Variants of a minibinder against a gene transfer agent protein

The target was a gene transfer agent protein from Rhodobacterales.

Target sequence: MEPRERPFLCAPGLKIEAQERLVALQFQQLQQQLARVEALIERLEKRLWLTVYGVLGAILAQAFQSFLSVAPG

Starting binder sequence: HNHMRAIKEATAKGLEKIFNSLIKIIEDAIKELKEILAKLIGLGLDSEDATATKNKTKRLIIKGNGLKKFIKDVRAFPIKNILA

Here is the predicted structure of the unmutated complex.
């Protein structure tokens, strides 16, 4: 009588654990893809802010040049 | 007159190209986010981590659509009136 060996029939538990690991791997892959897209969006936000600064700088430069330019009239 | 007009036109053309490039990148990113969300829902996970990841994906889609709308509104705004 070796009940410890018989009660440790973990085949159903191992199958459940293997299925859970497969789903967890798929979930982790989606999290990694999500992180990549999140980083892309953050870089895009920085490019947008740099573009806005560029536009504001150009407007200010034009206003300054226009102020320094004597009207021909 | 034409000197300032030429500079303003070149600036507006450059901005349009930048905005169009950004819109394209955003559209691709939103498409990927929607695919990620569909796959997350398809897994059928109800854990706290799975729910948080779905919510983060939805939040990023909303953010992406907001950025896209903002860029389109700025592009449609008559920047020439400001620069003129």
């Amino acid at each position: 009588m070796e009940p410890r060996e018989r009660p440790f029939l973990c085949a159903p538990g191992l199958k459940i654990e293997a299925q859970e690991r497969l789903v967890a791997l798929q979930f982790q892959q989606l999290q990694q893809q999500l992180a990549r897209v999140e980083a892309l969006i953050e870089r895009l936000e920085k490019r947008l802010w740099l573009t806005v600064y560029g536009v504001l700088g150009a407007i200010l430069a034009q206003a300054f040049q226009s102020f320094l330019s004597v009207a021909p009239g | 007159h034409n000197h300032m007009r030429a500079i303003k036109e070149a600036t507006a053309k450059g901005l349009e190209k930048i905005f169009n490039s950004l819109i394209k990148i955003i559209e691709d990113a939103i498409k990927e986010l929607k695919e990620i969300l569909a796959k997350l829902i398809g897994l059928g996970l109800d854990s706290e981590d799975a729910t948080a990841t779905k919510n983060k994906t939805k939040r990023l889609i909303i953010k992406g659509n907001g950025l896209k709308k903002f860029i389109k509104d700025v592009r449609a705004f008559p920047i020439k009136n400001i620069l003129a």

Every structure and every effect on binding described here came from computation, not experiment.

The first design changed the binder's L to R at position 33, in helix 1, where the leucine had rested against target V37. The resulting complex was predicted to be far looser than the starting one. The binder could not be placed reliably on the target, probably because a long, charged side chain did not suit this nonpolar spot. The starting sequence remained the working design.

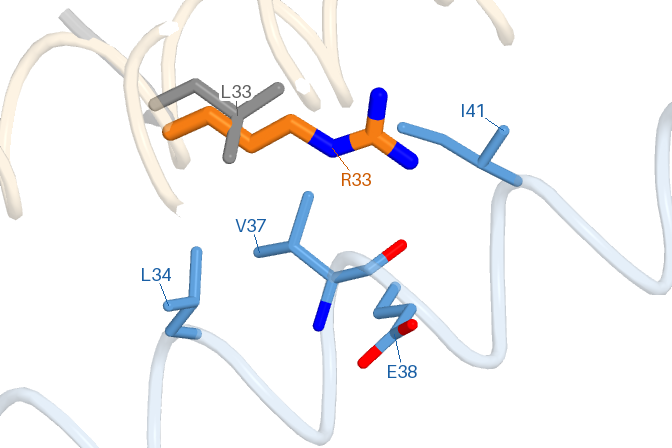
L to R at position 33, overlaid on the earlier pose, with the old side chain in gray, the new one in orange and target L34, V37, E38 and I41 in blue. In every panel, a dashed line is a polar contact in that particular model; the text follows the consensus of the predictions, so the two can differ.

Next came E to Y at position 32, where the glutamate had formed a salt bridge with target R36 and touched V37. No net effect on predicted binding followed. The tyrosine lay against target Q33 and V37 and hydrogen-bonded to Q33, while binder D49 gained a hydrogen bond to target Q31. These gains may have offset the lost salt bridge. The change was not kept.

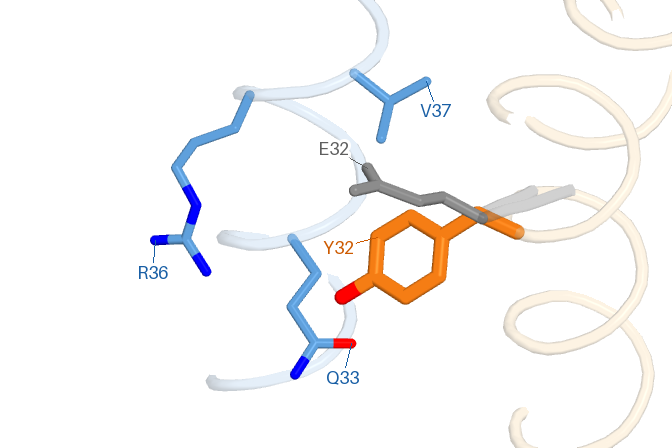
E to Y at position 32, with target Q33, R36 and V37.

The next design combined L to F at position 15 with V to M at position 74. The leucine, in helix 1, had touched target V55, while the valine, in helix 2, had no consistent partner. Once both changes were made, the modelled interaction was strengthened. The phenylalanine spread across target T51, G54 and V55, and the methionine just grazed V52. Binder I82 and L83 also gained backbone hydrogen bonds to target Q62, and L83 met target A58. A glycine leaves a hollow on a helix that an aromatic ring can plausibly fill, but neither change was tested alone, so the credit belonged to the pair. This became the working design.

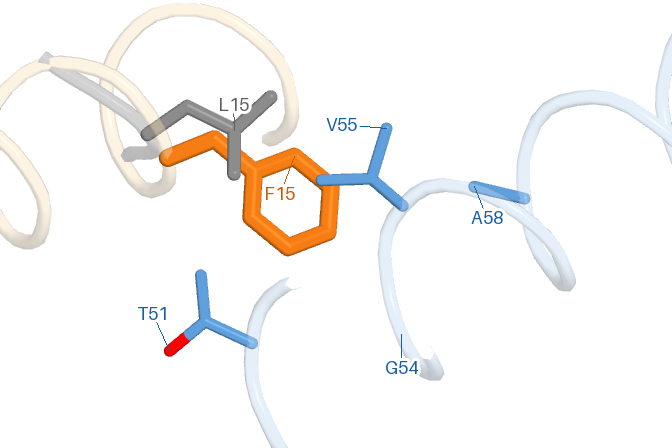
L to F at position 15, with target T51, G54, V55 and A58.

L to R at position 83 replaced the leucine that now touched target A58 and bonded through the backbone to Q62. As a result, predicted affinity fell. The arginine found no lasting partner, binder I82 lost its hold on target I59 and Q62, and binder K63 no longer packed against target E45. The leucine had probably helped seat the end of helix 2, and it was retained.

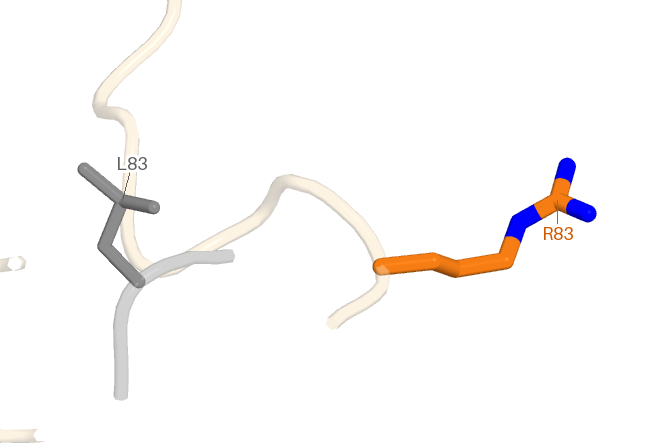
L to R at position 83, with the old binder overlaid on the new pose and no target residue near enough to draw.

K to T at position 56, in helix 2, replaced a lysine that had touched target L34 and formed a salt bridge with E38. The complex was predicted to be about as tight as with the working design. Threonine kept only the L34 contact, suggesting that the salt bridge contributed little. The lysine stayed.

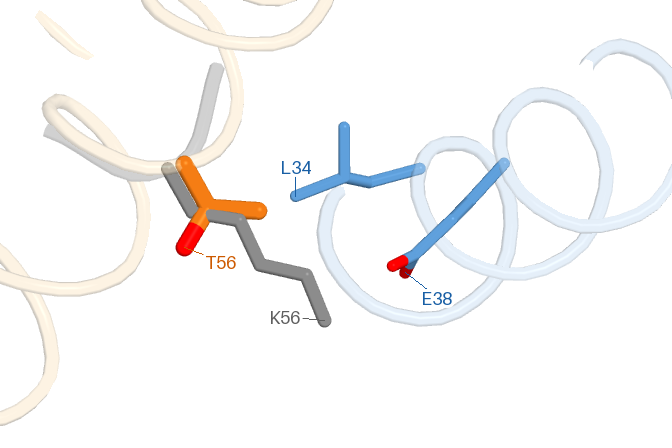
K to T at position 56, with target L34 and E38.

The binder was then changed from I to E at position 25, in helix 1, where the isoleucine had lain against target L40 and L44. Predicted binding was enhanced. The glutamate gave up L40, kept L44 and formed a salt bridge with target R47. Binder F19 also reached target L48 and V55, and binder A29 reached target I41, although binder K63 lost its packing against target E45. Glutamate probably suited this site because its carbon stem could meet the leucine while its charge paired with the arginine. The change joined the working design.

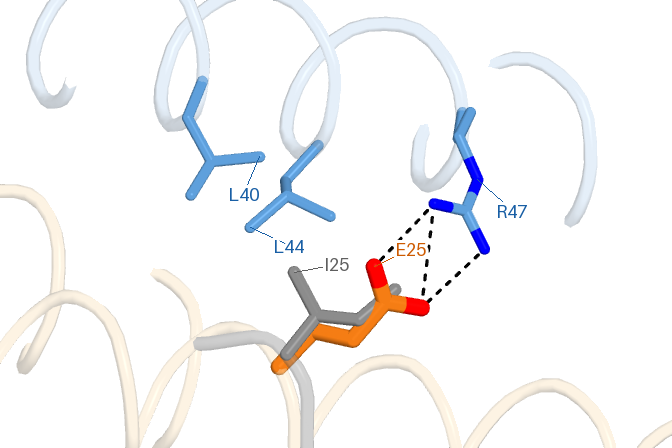
I to E at position 25, with target L40, L44 and R47.

T to I at position 53, in helix 2, replaced a threonine that had touched target F27 and hydrogen-bonded to Q31. The computed interaction was preserved at the level of the working design. Isoleucine made nonpolar contact with both residues, while binder D49 came away from target F27. Packing apparently made up for the hydrogen bond, and the change was set aside.

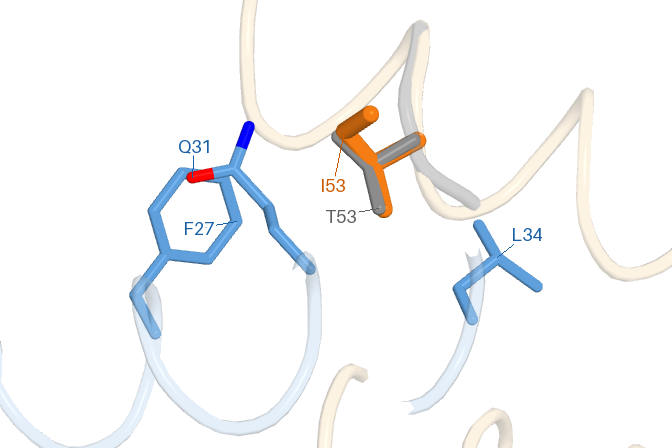
T to I at position 53, with target F27, Q31 and L34.

Another design paired D to E at position 49 with F to M at position 70, both in helix 2. The aspartate had touched target F27, and the phenylalanine target L48 and V52. Predicted affinity was neither gained nor lost. The glutamate kept F27 and added a hydrogen bond to target Q31, the methionine met target L48 and W49, and binder L67 also reached L48. The exchange of contacts seemed roughly even, and neither change was carried forward.

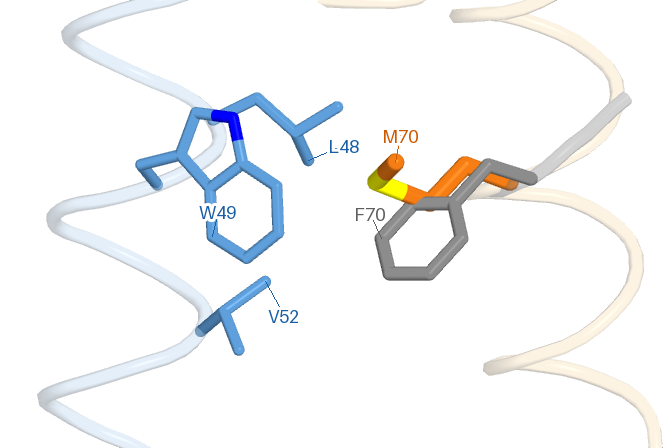
F to M at position 70, with target L48, W49 and V52.

T to L at position 53 again replaced the threonine beside target F27 and Q31. The modelled complex was likely no tighter or looser than with the working design. Leucine touched both and extended to target L34, but the hydrogen bond disappeared, as did the contact between binder D49 and target F27. As with isoleucine, extra nonpolar surface appeared only to balance the losses. The threonine stayed.

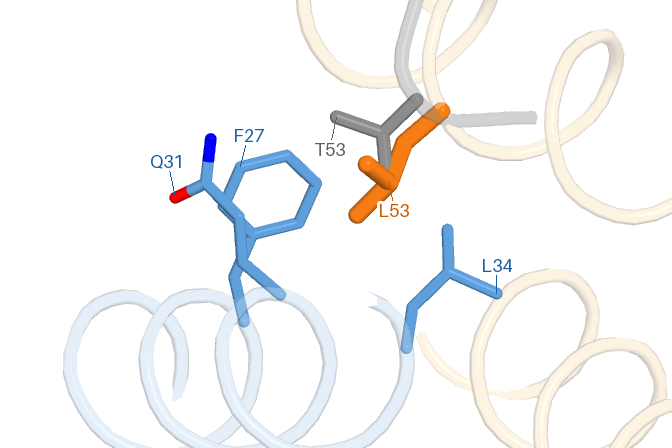
T to L at position 53, with target F27, Q31 and L34.

D to E at position 49 was then made alone, at the aspartate next to target F27. It had no net effect on computed binding. The longer side chain again kept F27 and hydrogen-bonded to target Q31, a bond perhaps worth little where water could compete. This implied that methionine at binder position 70 had also been roughly neutral. The working design was unchanged.

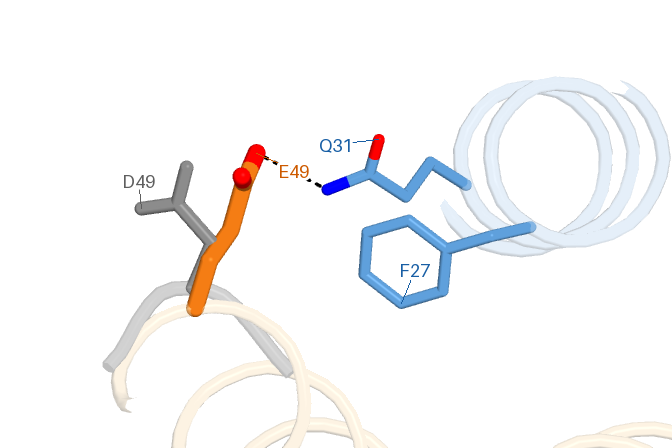
D to E at position 49, with target F27 and Q31.

I to V at position 71 shortened a helix 2 side chain that had touched target L48. With this change, the predicted interaction held steady. Valine still reached L48, which may explain the tolerance. Elsewhere, binder I79 met target V55, while binder F19 lost target L48 and V55 and binder I26 lost target L44. The isoleucine was retained.

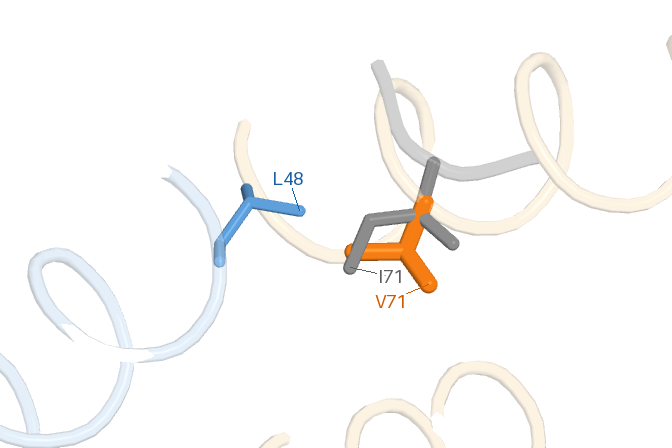
I to V at position 71, with target L48.

P to A at position 78 replaced a helix 2 proline that had no persistent contact with the target. As a result, predicted affinity was gained. The alanine settled against target V55, binder F77 met target V55 and I59, and binder N81 met I59. Binder F19, E25 and I82 lost packing against target L48, L44 and I59, respectively. Proline lacks the backbone amide hydrogen that a helix uses for bonding, so removing it probably let this stretch lie more regularly along the target. The change entered the working design.

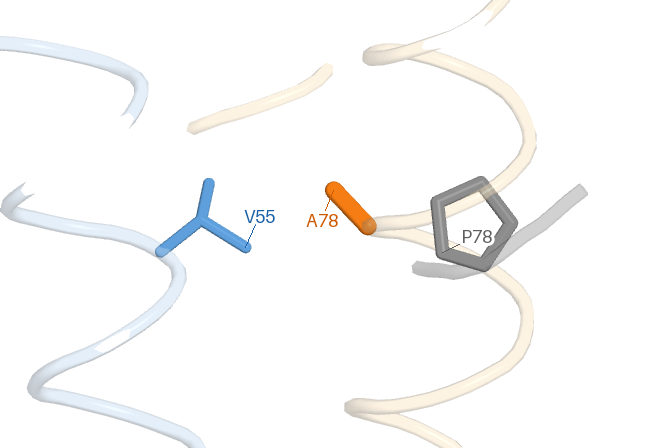
P to A at position 78, with target V55 and the old binder overlaid on the new pose.

T to K at position 57, in helix 2, replaced a threonine resting on target L34. The complex was predicted to be looser than with the working design. Lysine still touched L34, and binder E25 regained target L44, but binder L22 lost L44 and binder E32 lost a hydrogen bond to target Q33. The local contact did not explain the decline, though a long, charged residue may have fitted poorly beside leucine. The change was dropped.

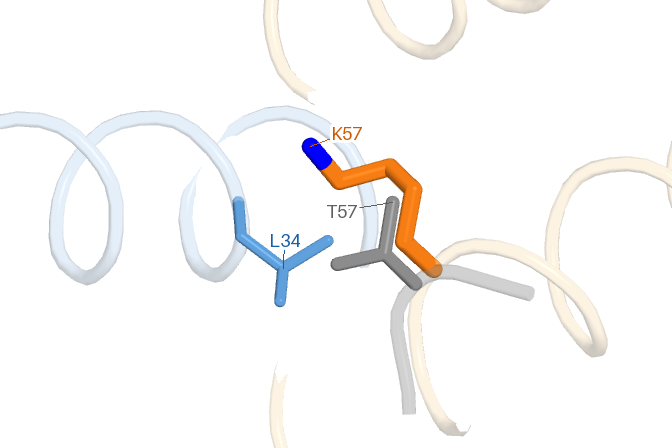
T to K at position 57, with target L34.

The binder was next changed from N to Q at position 81, where the asparagine had touched target I59. No net effect on binding was predicted. Glutamine kept that contact, while binder F77 lost target V55. Either amide seemed adequate, and the asparagine stayed.

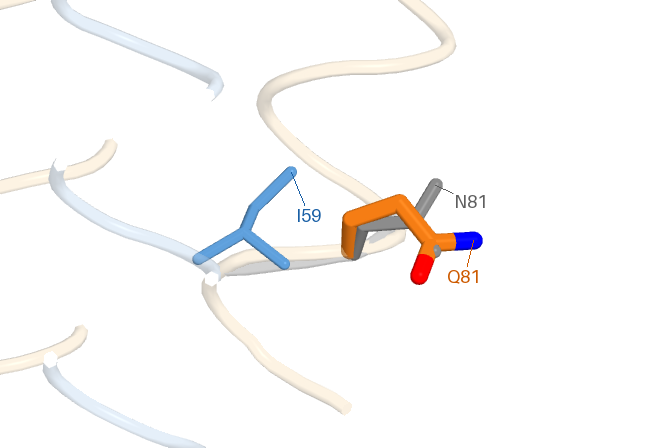
N to Q at position 81, with target I59.

I to S at position 36, in helix 1, replaced an isoleucine lying against target Q33. Once it was made, the modelled interaction was about as strong as before. Serine hydrogen-bonded to Q33 while binder E32 stopped doing so, suggesting that one polar partner had stood in for another. The change was not adopted.

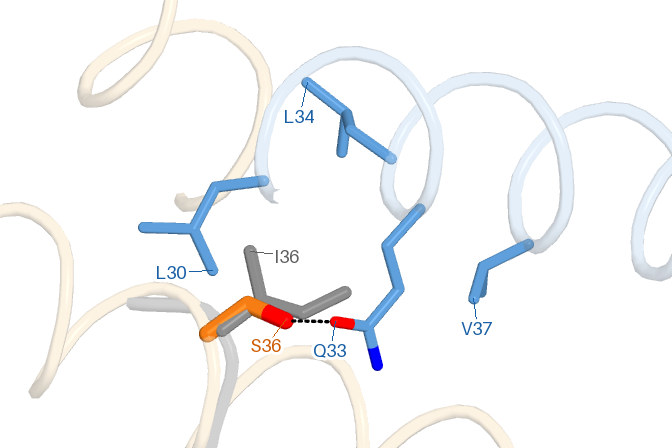
I to S at position 36, with target L30, Q33, L34 and V37.

K to A at position 63, in helix 2, replaced a lysine that had formed a salt bridge with target E45. Expected affinity neither rose nor fell. Alanine made no regular contact, binder F19 regained target L48, and binder E32 lost its bond to target Q33. This salt bridge also appeared dispensable, and the working design stayed as it was.

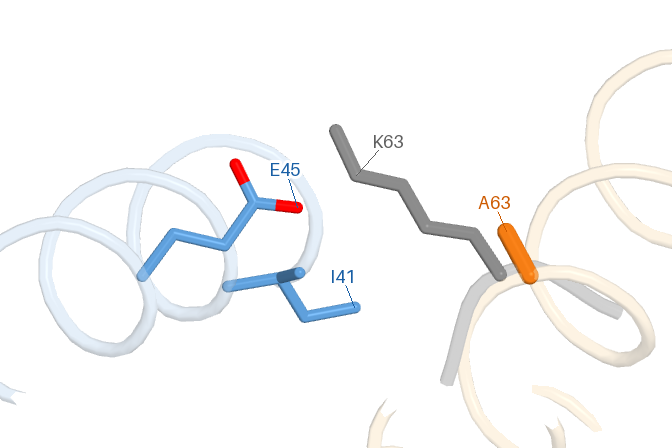
K to A at position 63, with target I41 and E45.

The best design overall carried L to F at position 15, I to E at position 25, V to M at position 74 and P to A at position 78. Its interface was modelled with confidence, and it was predicted to bind far better than the starting design.

Its sequence was: HNHMRAIKEATAKGFEKIFNSLIKEIEDAIKELKEILAKLIGLGLDSEDATATKNKTKRLIIKGNGLKKFIKDMRAFAIKNILA

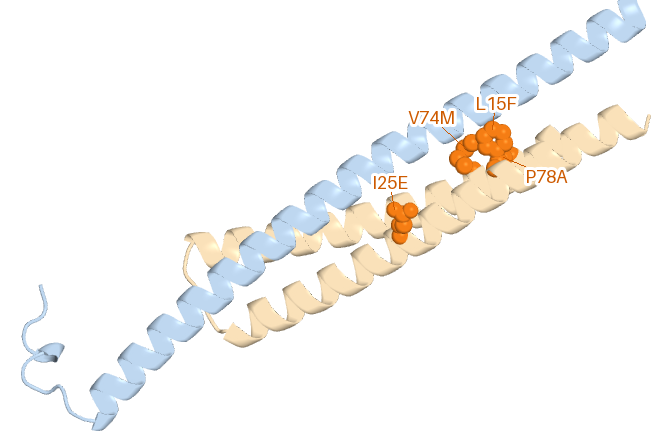
The whole final complex, with the target in pale blue, the binder in pale orange and the side chains that differ from the start as orange spheres.

The predictions favored a binder that covered the target's long nonpolar helical face with two helices. Binder L40, L43 and L45 gathered around target F27, binder L33 met target V37, and binder L22, I26, F70 and I71 covered target L44 and L48, although several of these positions were never varied. Farther along, the predictions favored aromatic F15 and flexible M74 as a pair, near target T51 to V55, and a helix-friendly alanine over proline at position 78. The one added charge they rewarded was glutamate at position 25, opposite target R47.

Binder positions 32, 56 and 63 could each give up a salt bridge with little predicted effect, and positions 36, 49, 53, 70, 71 and 81 accepted the alternatives tried without gain. What the predictions disfavored was a long, positively charged side chain at a nonpolar contact: lysine in place of threonine at position 57, arginine in place of leucine at position 83 and, above all, arginine in place of leucine at position 33.